Biochemist: The target is a stress-response A/B barrel domain-containing protein from leotiomyceta: MPITRVTLFKVPEEEHRQQLLAMYKTMAQDALKDGKPYIRSVRAGSTFDDQRRQGYTLAVVSEFDSVDDMNYYDNDCKAHANLKVVAKNVHQGVMMTFFESVTN

The starting binder is this nanobody: QVQLQESGGGLVQPGGSLRLSCAASGSISSISFNGWYRQAPGKQRELVAAITRRGSTIYADSVKGRFTISRDNAKNTVYLQMNSLKPEDTAVYYCTAEVNGSWIDYWGQGTQVTVSS

This is the structural model for those sequences.
């Protein structure tokens, strides 16, 4: 079952946001499982200055074919590990949730 | 809960070697990612090396070819082998562990490495 994942970061510095966005721009190509791309899609961007964003300045929506692929992303994927080491140095908060969509 | 304890720091001459150890206890089966960071006086803390559950490694450019991160699952210990040490490697070294992809690291208390004549 396809999995939609939403990740929000509090990243206050623009240069850090651009660094992370550059990594997300190629993540679907760079992330490999058994030598093959496995992420269905990755969409990422800086959030607009809206009071409802609650300090979350960077948003990512990604899609996986399964929870197993998402678990690989979190535990084993080198491309994601490269992103994680950058993100951990610059974020001030992360919210992540994932779900099976009830819509087409 | 994960607890981390570093060891193996000390004083060493330029060109020498040290091996740092990071012993983990608690909910260690859920560790998804391990790292080594360092902080020198007056500088920001920086990544040195990291390793995924399956053993993929990441190194800072300043240590590539000199440092090696590894993991011994039987001892629940992550290592940083530091060779060809330079005065610029002088810092407090911290190990980290991330649980279940949570983006939140547990940190050790640090071990001092000093490279000096």

Where do they meet?

Structural biologist: Mainly along the target's largely helical stretch from D74 to H91, plus strand residues including F9 and V94. All structures and binding outcomes here are computed, not measured. Numbering is sequential along each chain, not an antibody scheme. Substituted residues are always the binder's, and those they touch are the target's.

Biochemist: S32 in CDR1 rests against target N75. I claim S32H makes a better binder. Agree or disagree?

Structural biologist: Disagree; it's predicted to be about equal. Histidine also rests against N75, apparently adding little. The starting design remains the incumbent, the one each new design builds on.

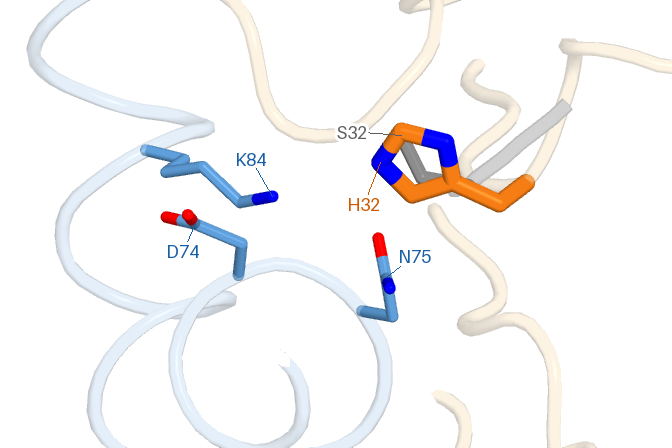
S32H near target D74, N75 and K84, with the old side chain gray, the new orange and target residues blue. Dashes in these pictures mark polar contacts in a single prediction; the discussion ignores those that don't recur across predictions.

Biochemist: F33 in CDR1 touches A81 and V85; I58 in CDR2 touches A81 and N82. Is F33D with I58F a help, a hindrance or neither?

Structural biologist: A large predicted hindrance. D33 forms a salt bridge with K84, and F58 keeps only N82. Losing nonpolar contact with A81 and V85 probably hurts, though neither substitution is isolated.

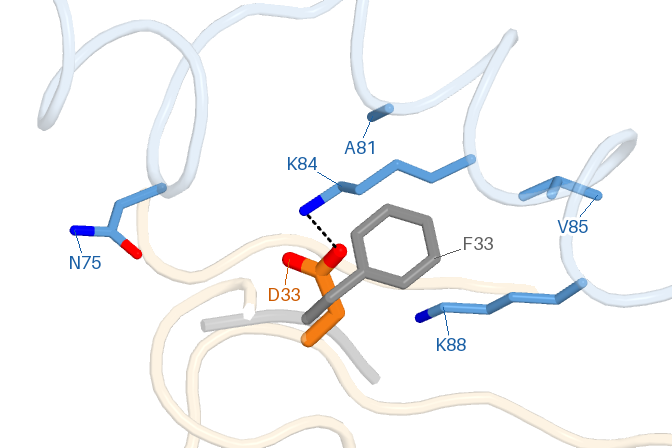
F33D near target A81, K84 and V85.

Biochemist: S56 in CDR2 touches K78; E98 in CDR3 pairs with K84 and K88. Does S56Y with E98D leave binding intact?

Structural biologist: Yes, and predicted binding improves. Y56 lies against K78, A81 and N82, hydrogen-bonding to N82, while D98 keeps the K84 bridge. Framework Y37 gains contacts with target V85 and N89. Broader helix coverage or the shorter acid could be responsible. This becomes the incumbent.

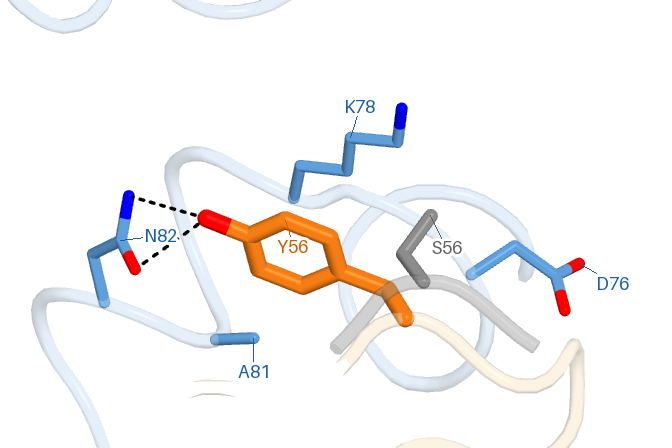
S56Y near target K78, A81 and N82.

Biochemist: Will the target be bound less tightly after Y56P replaces that tyrosine on K78, A81 and N82?

Structural biologist: Yes, less tightly, as modelled. Proline only grazes D76 and K78. It lacks tyrosine's reach and hydroxyl, which may explain the loss.

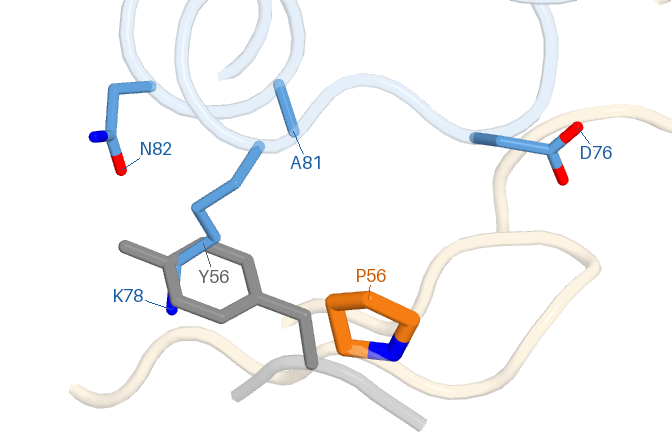
Y56P near target D76, K78, A81 and N82.

Biochemist: F33 now touches V85 and K88, and Y56 still covers K78, A81 and N82. Does F33S with Y56R make a better or worse binder?

Structural biologist: A far worse one, by prediction. R56 hydrogen-bonds to Y72 and the D76 backbone, but S33 has no lasting contact. Those bonds probably cannot replace the packing of two aromatic rings.

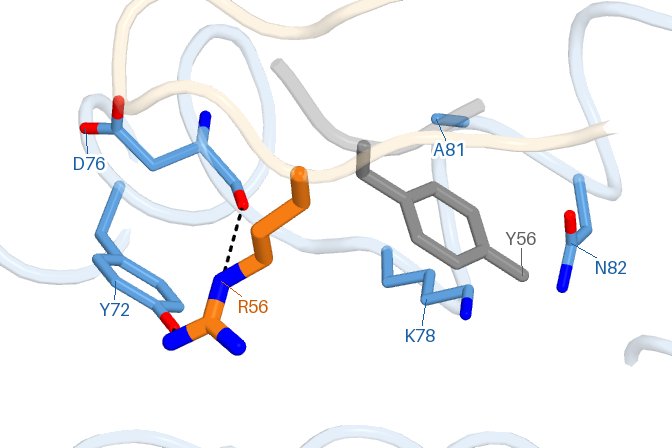
Y56R near target Y72, D76 and N82.

Biochemist: R53 in CDR2 leans on N75. Can R53N be regarded as beneficial?

Structural biologist: No, it's predicted to be inconsequential. Asparagine only brushes N75, suggesting that arginine's contact contributes little in this design. The incumbent keeps R53.

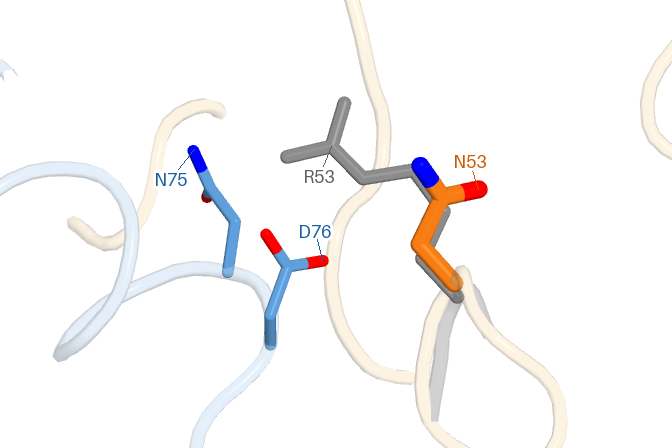
R53N near target N75 and D76.

Biochemist: Its neighbour R54 forms a salt bridge with D76. I claim R54K beats the incumbent. Agree?

Structural biologist: Disagree; computed binding is about equal. Lysine touches D76 without the bridge, which therefore seems dispensable. R54 stays.

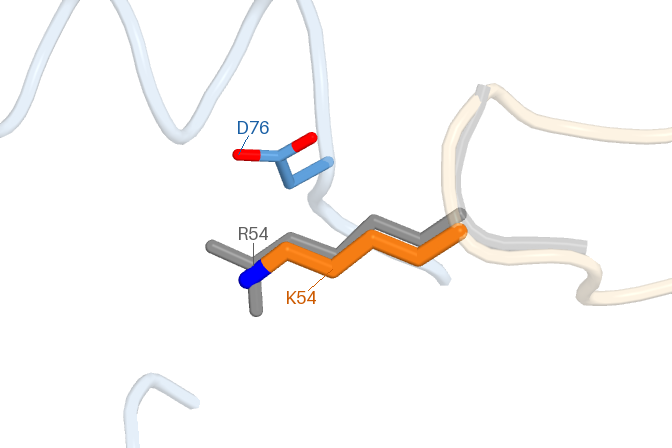
R54K beside target D76.

Biochemist: Y56 covers K78, A81 and N82; D105 in CDR3 pairs with K88 and hydrogen-bonds to H91. Your verdict on Y56T with D105T?

Structural biologist: A predicted hindrance. T56 touches only K78, and T105 meets K88 without a charge. Reduced coverage, the lost bridge or both could account for it.

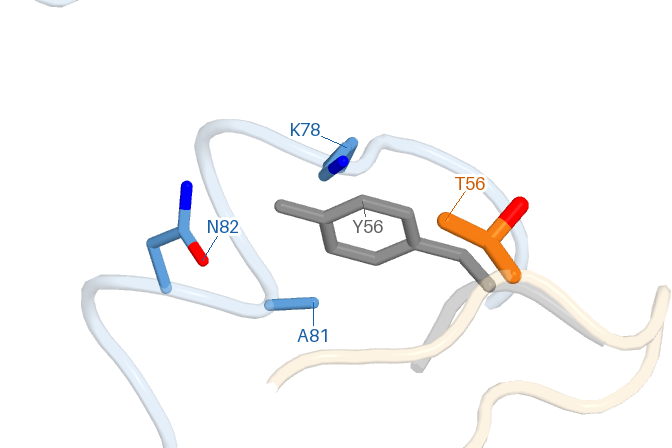
Y56T near target K78, A81 and N82.

Biochemist: T52 in CDR2 hardly reaches A81. Does T52I leave binding intact?

Structural biologist: Yes, and it improves modelled binding. Isoleucine settles against D76 and A81, while binder S32 gains a hydrogen bond to N75 and binder R53 a salt bridge to D76. The larger nonpolar side chain probably fills a gap and steadies the loop. This is the new incumbent.

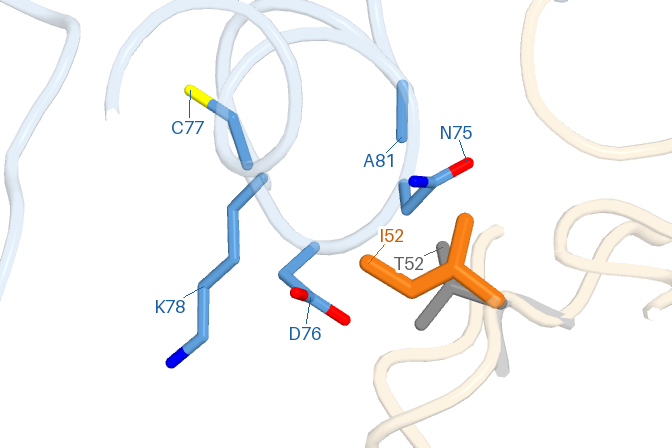
T52I near target N75, D76 and A81.

Biochemist: S32 now hydrogen-bonds to N75, which G101 in CDR3 just skims. Is S32T with G101Y beneficial?

Structural biologist: Yes, it's predicted to be, and both are carried forward. T32 touches N75 without the hydrogen bond, and Y101 has no stable target contact. However, binder S102 gains contacts with D74 and K84, and binder W107 with K88. The benefit may be indirect, through loop shape, and neither substitution can take sole credit.

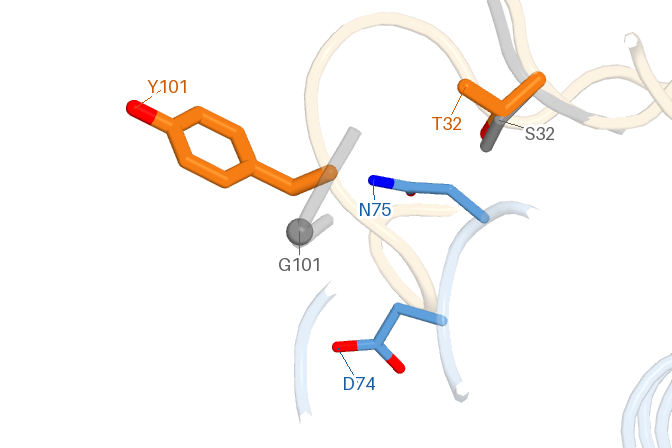
S32T and G101Y near target D74 and N75.

Biochemist: D98 now pairs with both K84 and K88. I claim D98E binds better. Agree or disagree?

Structural biologist: Disagree; it's predicted to bind far worse. Glutamate keeps both bridges, but binder T32 loses N75, and binder Y37 loses N89 and its hydrogen bond to V85. The extra methylene may push the binder out of position despite the unchanged charge.

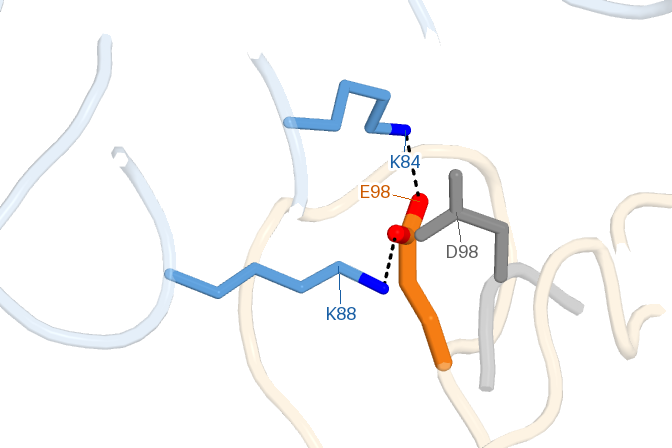
D98E near target K84 and K88.

Biochemist: R54 pairs with D76; S102 in CDR3 hydrogen-bonds to K84 and the D74 backbone. Is R54G with S102A a help or a hindrance?

Structural biologist: Neither, really, in the predictions. G54 loses touch with the target, and A102 simply rests on D74. Those polar bonds seem optional, perhaps because water satisfies the same groups. The incumbent stands.

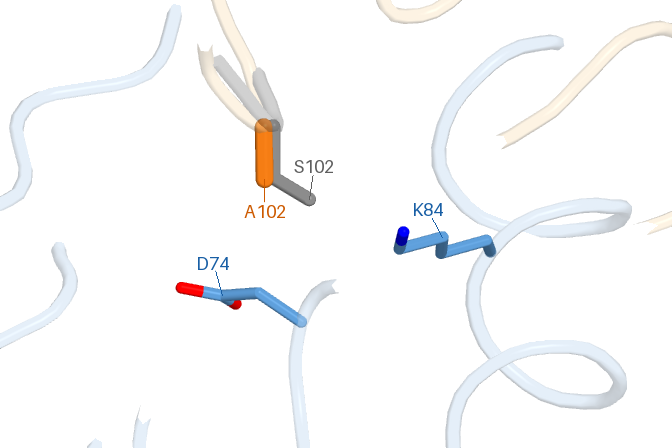
S102A near target D74 and K84.

Biochemist: W103 in CDR3 nestles among F9, L83, K84, A87 and V94; D105 holds K88 and H91. Does W103D with D105H leave binding intact?

Structural biologist: No, it severely impairs predicted binding. D103 scarcely reaches V94, and H105 only grazes K88 and H91. Offering a small acid to a hydrophobic patch is probably costly, though the K88 bridge disappears too.

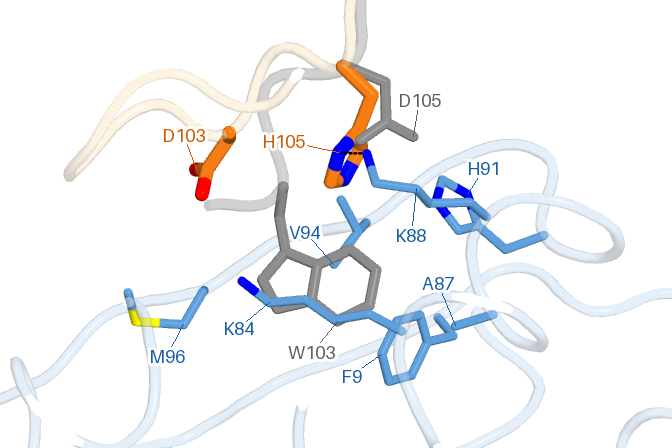
W103D and D105H near target F9, K88, H91 and V94.

Biochemist: Will the target be bound less tightly after D105N alone alters that partner of K88 and H91?

Structural biologist: Yes, less tightly, as computed. Asparagine hydrogen-bonds to K88 and touches H91 but cannot form the salt bridge. Since its size is similar, the charge likely matters.

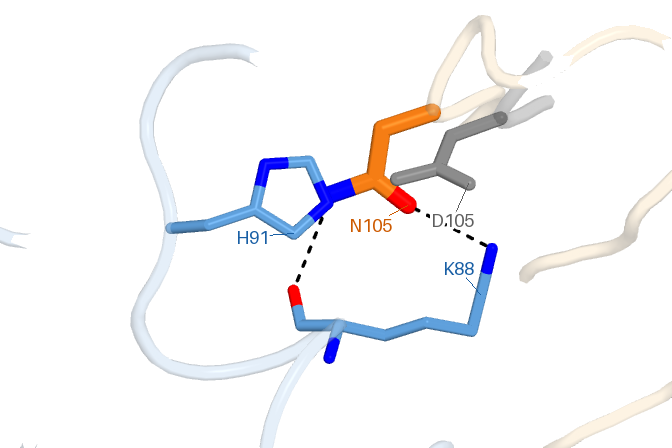
D105N near target K88 and H91.

Biochemist: R53 touches N75 and pairs with D76, while Y56 has no persistent contact in this incumbent. Does R53Y with Y56S make a better or worse binder?

Structural biologist: A far worse predicted binder. Y53 touches N75 and makes a backbone hydrogen bond to it, and S56 brushes K78. Losing the D76 bridge may matter; any contribution from Y56 isn't evident in its contacts.

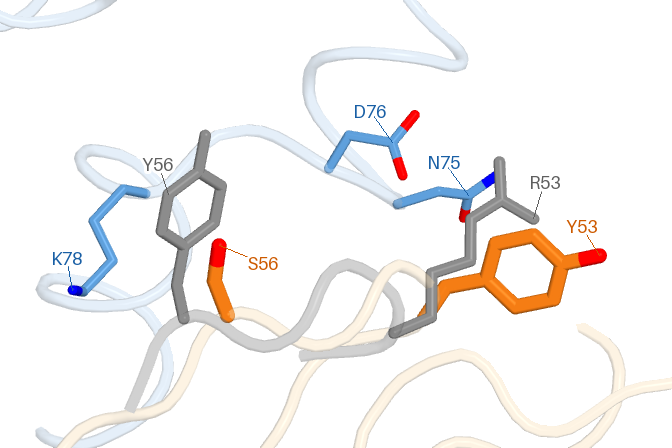
R53Y and Y56S near target N75, D76 and K78.

Biochemist: T32 sits against N75, and I52 against D76. Can T32H with I52T be considered beneficial?

Structural biologist: No, it's predicted to be detrimental. H32 hydrogen-bonds to N75, but T52 hardly meets the target, and binder R53 loses its D76 bridge. I suspect the reversal at 52, since histidine at 32 is neutral in the starting design.

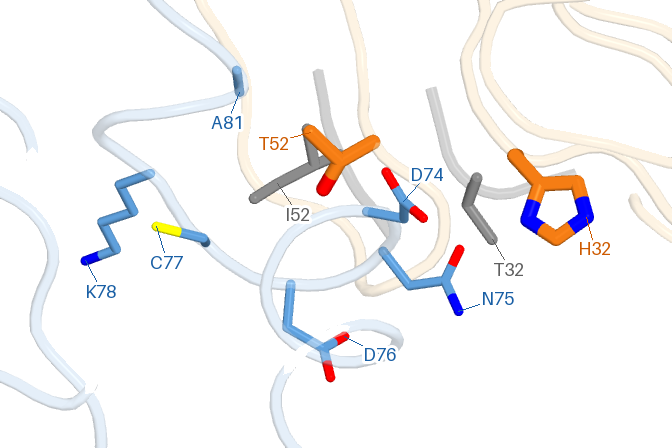
I52T and T32H near target N75, D76 and A81.

Biochemist: R54 lies against D76 and pairs with its charge. I claim R54L improves on the incumbent. Agree?

Structural biologist: Disagree; modelled binding is worse. Leucine still touches D76. The lysine and glycine designs lose the bridge harmlessly, so the likelier problem is a greasy side chain beside a carboxylate.

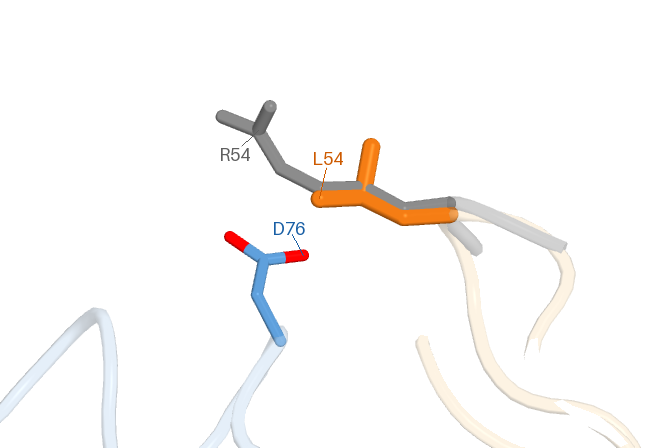
R54L beside target D76.

Biochemist: Y56 lacks a regular partner, while I58 covers A81, N82 and V85. Your verdict on Y56K with I58M?

Structural biologist: A large predicted hindrance. K56 finds no partner either, and M58 touches the same residues, so their contacts don't explain it. Methionine's flexibility, or a positive charge near target K78, might contribute.

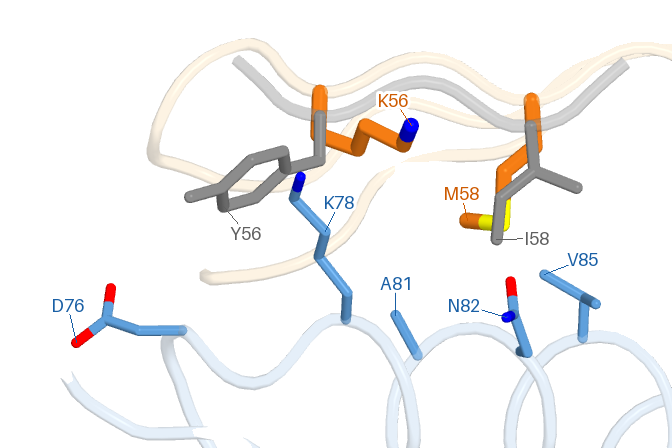
I58M and Y56K near target K78, A81, N82 and V85.

Biochemist: With T32 on N75 and I58 on A81, N82 and V85, does T32H with I58D leave binding intact?

Structural biologist: No, predicted binding is far worse. No reliable bound arrangement emerges, so new contacts can't be described. A charge facing nonpolar target A81 and V85 is a plausible cause.

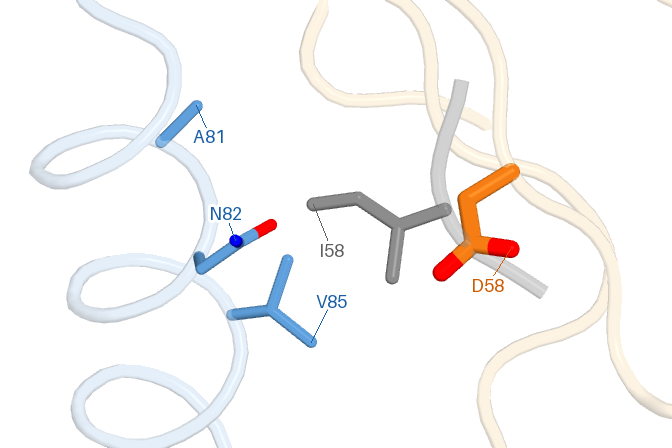
I58D near target A81, N82 and V85.

Biochemist: Which design is best overall?

Structural biologist: The one carrying S32T, T52I, S56Y, E98D and G101Y: QVQLQESGGGLVQPGGSLRLSCAASGSISSITFNGWYRQAPGKQRELVAAIIRRGYTIYADSVKGRFTISRDNAKNTVYLQMNSLKPEDTAVYYCTADVNYSWIDYWGQGTQVTVSS

It is predicted to bind far better than the start, with a confidently modelled interface.

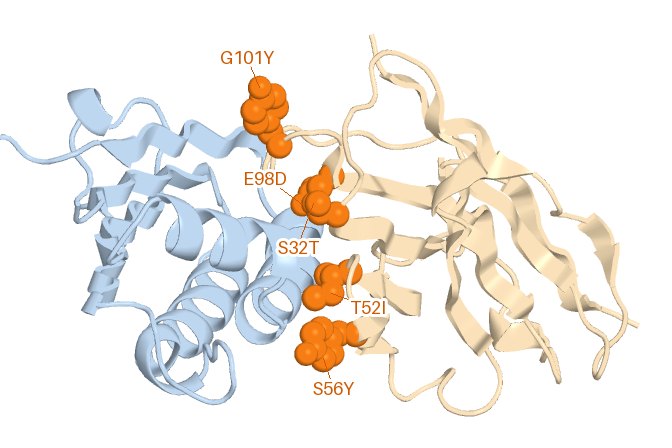
The final complex, with the target pale blue, the binder pale orange and substituted side chains as orange spheres.

Biochemist: So what does this target want from a binder?

Structural biologist: The predictions favor nonpolar packing flanked by well-placed charges. Binder W103 covers the patch around target F9, L83, A87 and V94. Binder F33, L47 and I58 surround target V85, while framework Y37 and R45 hold target N89. The case for W103, F33 and I58 rests on contacts and paired substitutions.

Single substitutions support isoleucine at 52 against target D76, and aspartates at 98 and 105 facing the target's K84 and K88. Binder Y56 is worth keeping despite its faded contacts, since every design replacing it fares worse, and R53 may matter once it pairs with target D76. T32 and Y101 help as a pair, while binder positions 54 and 102 allow some variation.

The predictions argue against lengthening the acid at 98, neutralizing 105, putting leucine at 54, or trading the hydrophobic side chains at 33, 58 and 103 for small polar or acidic ones.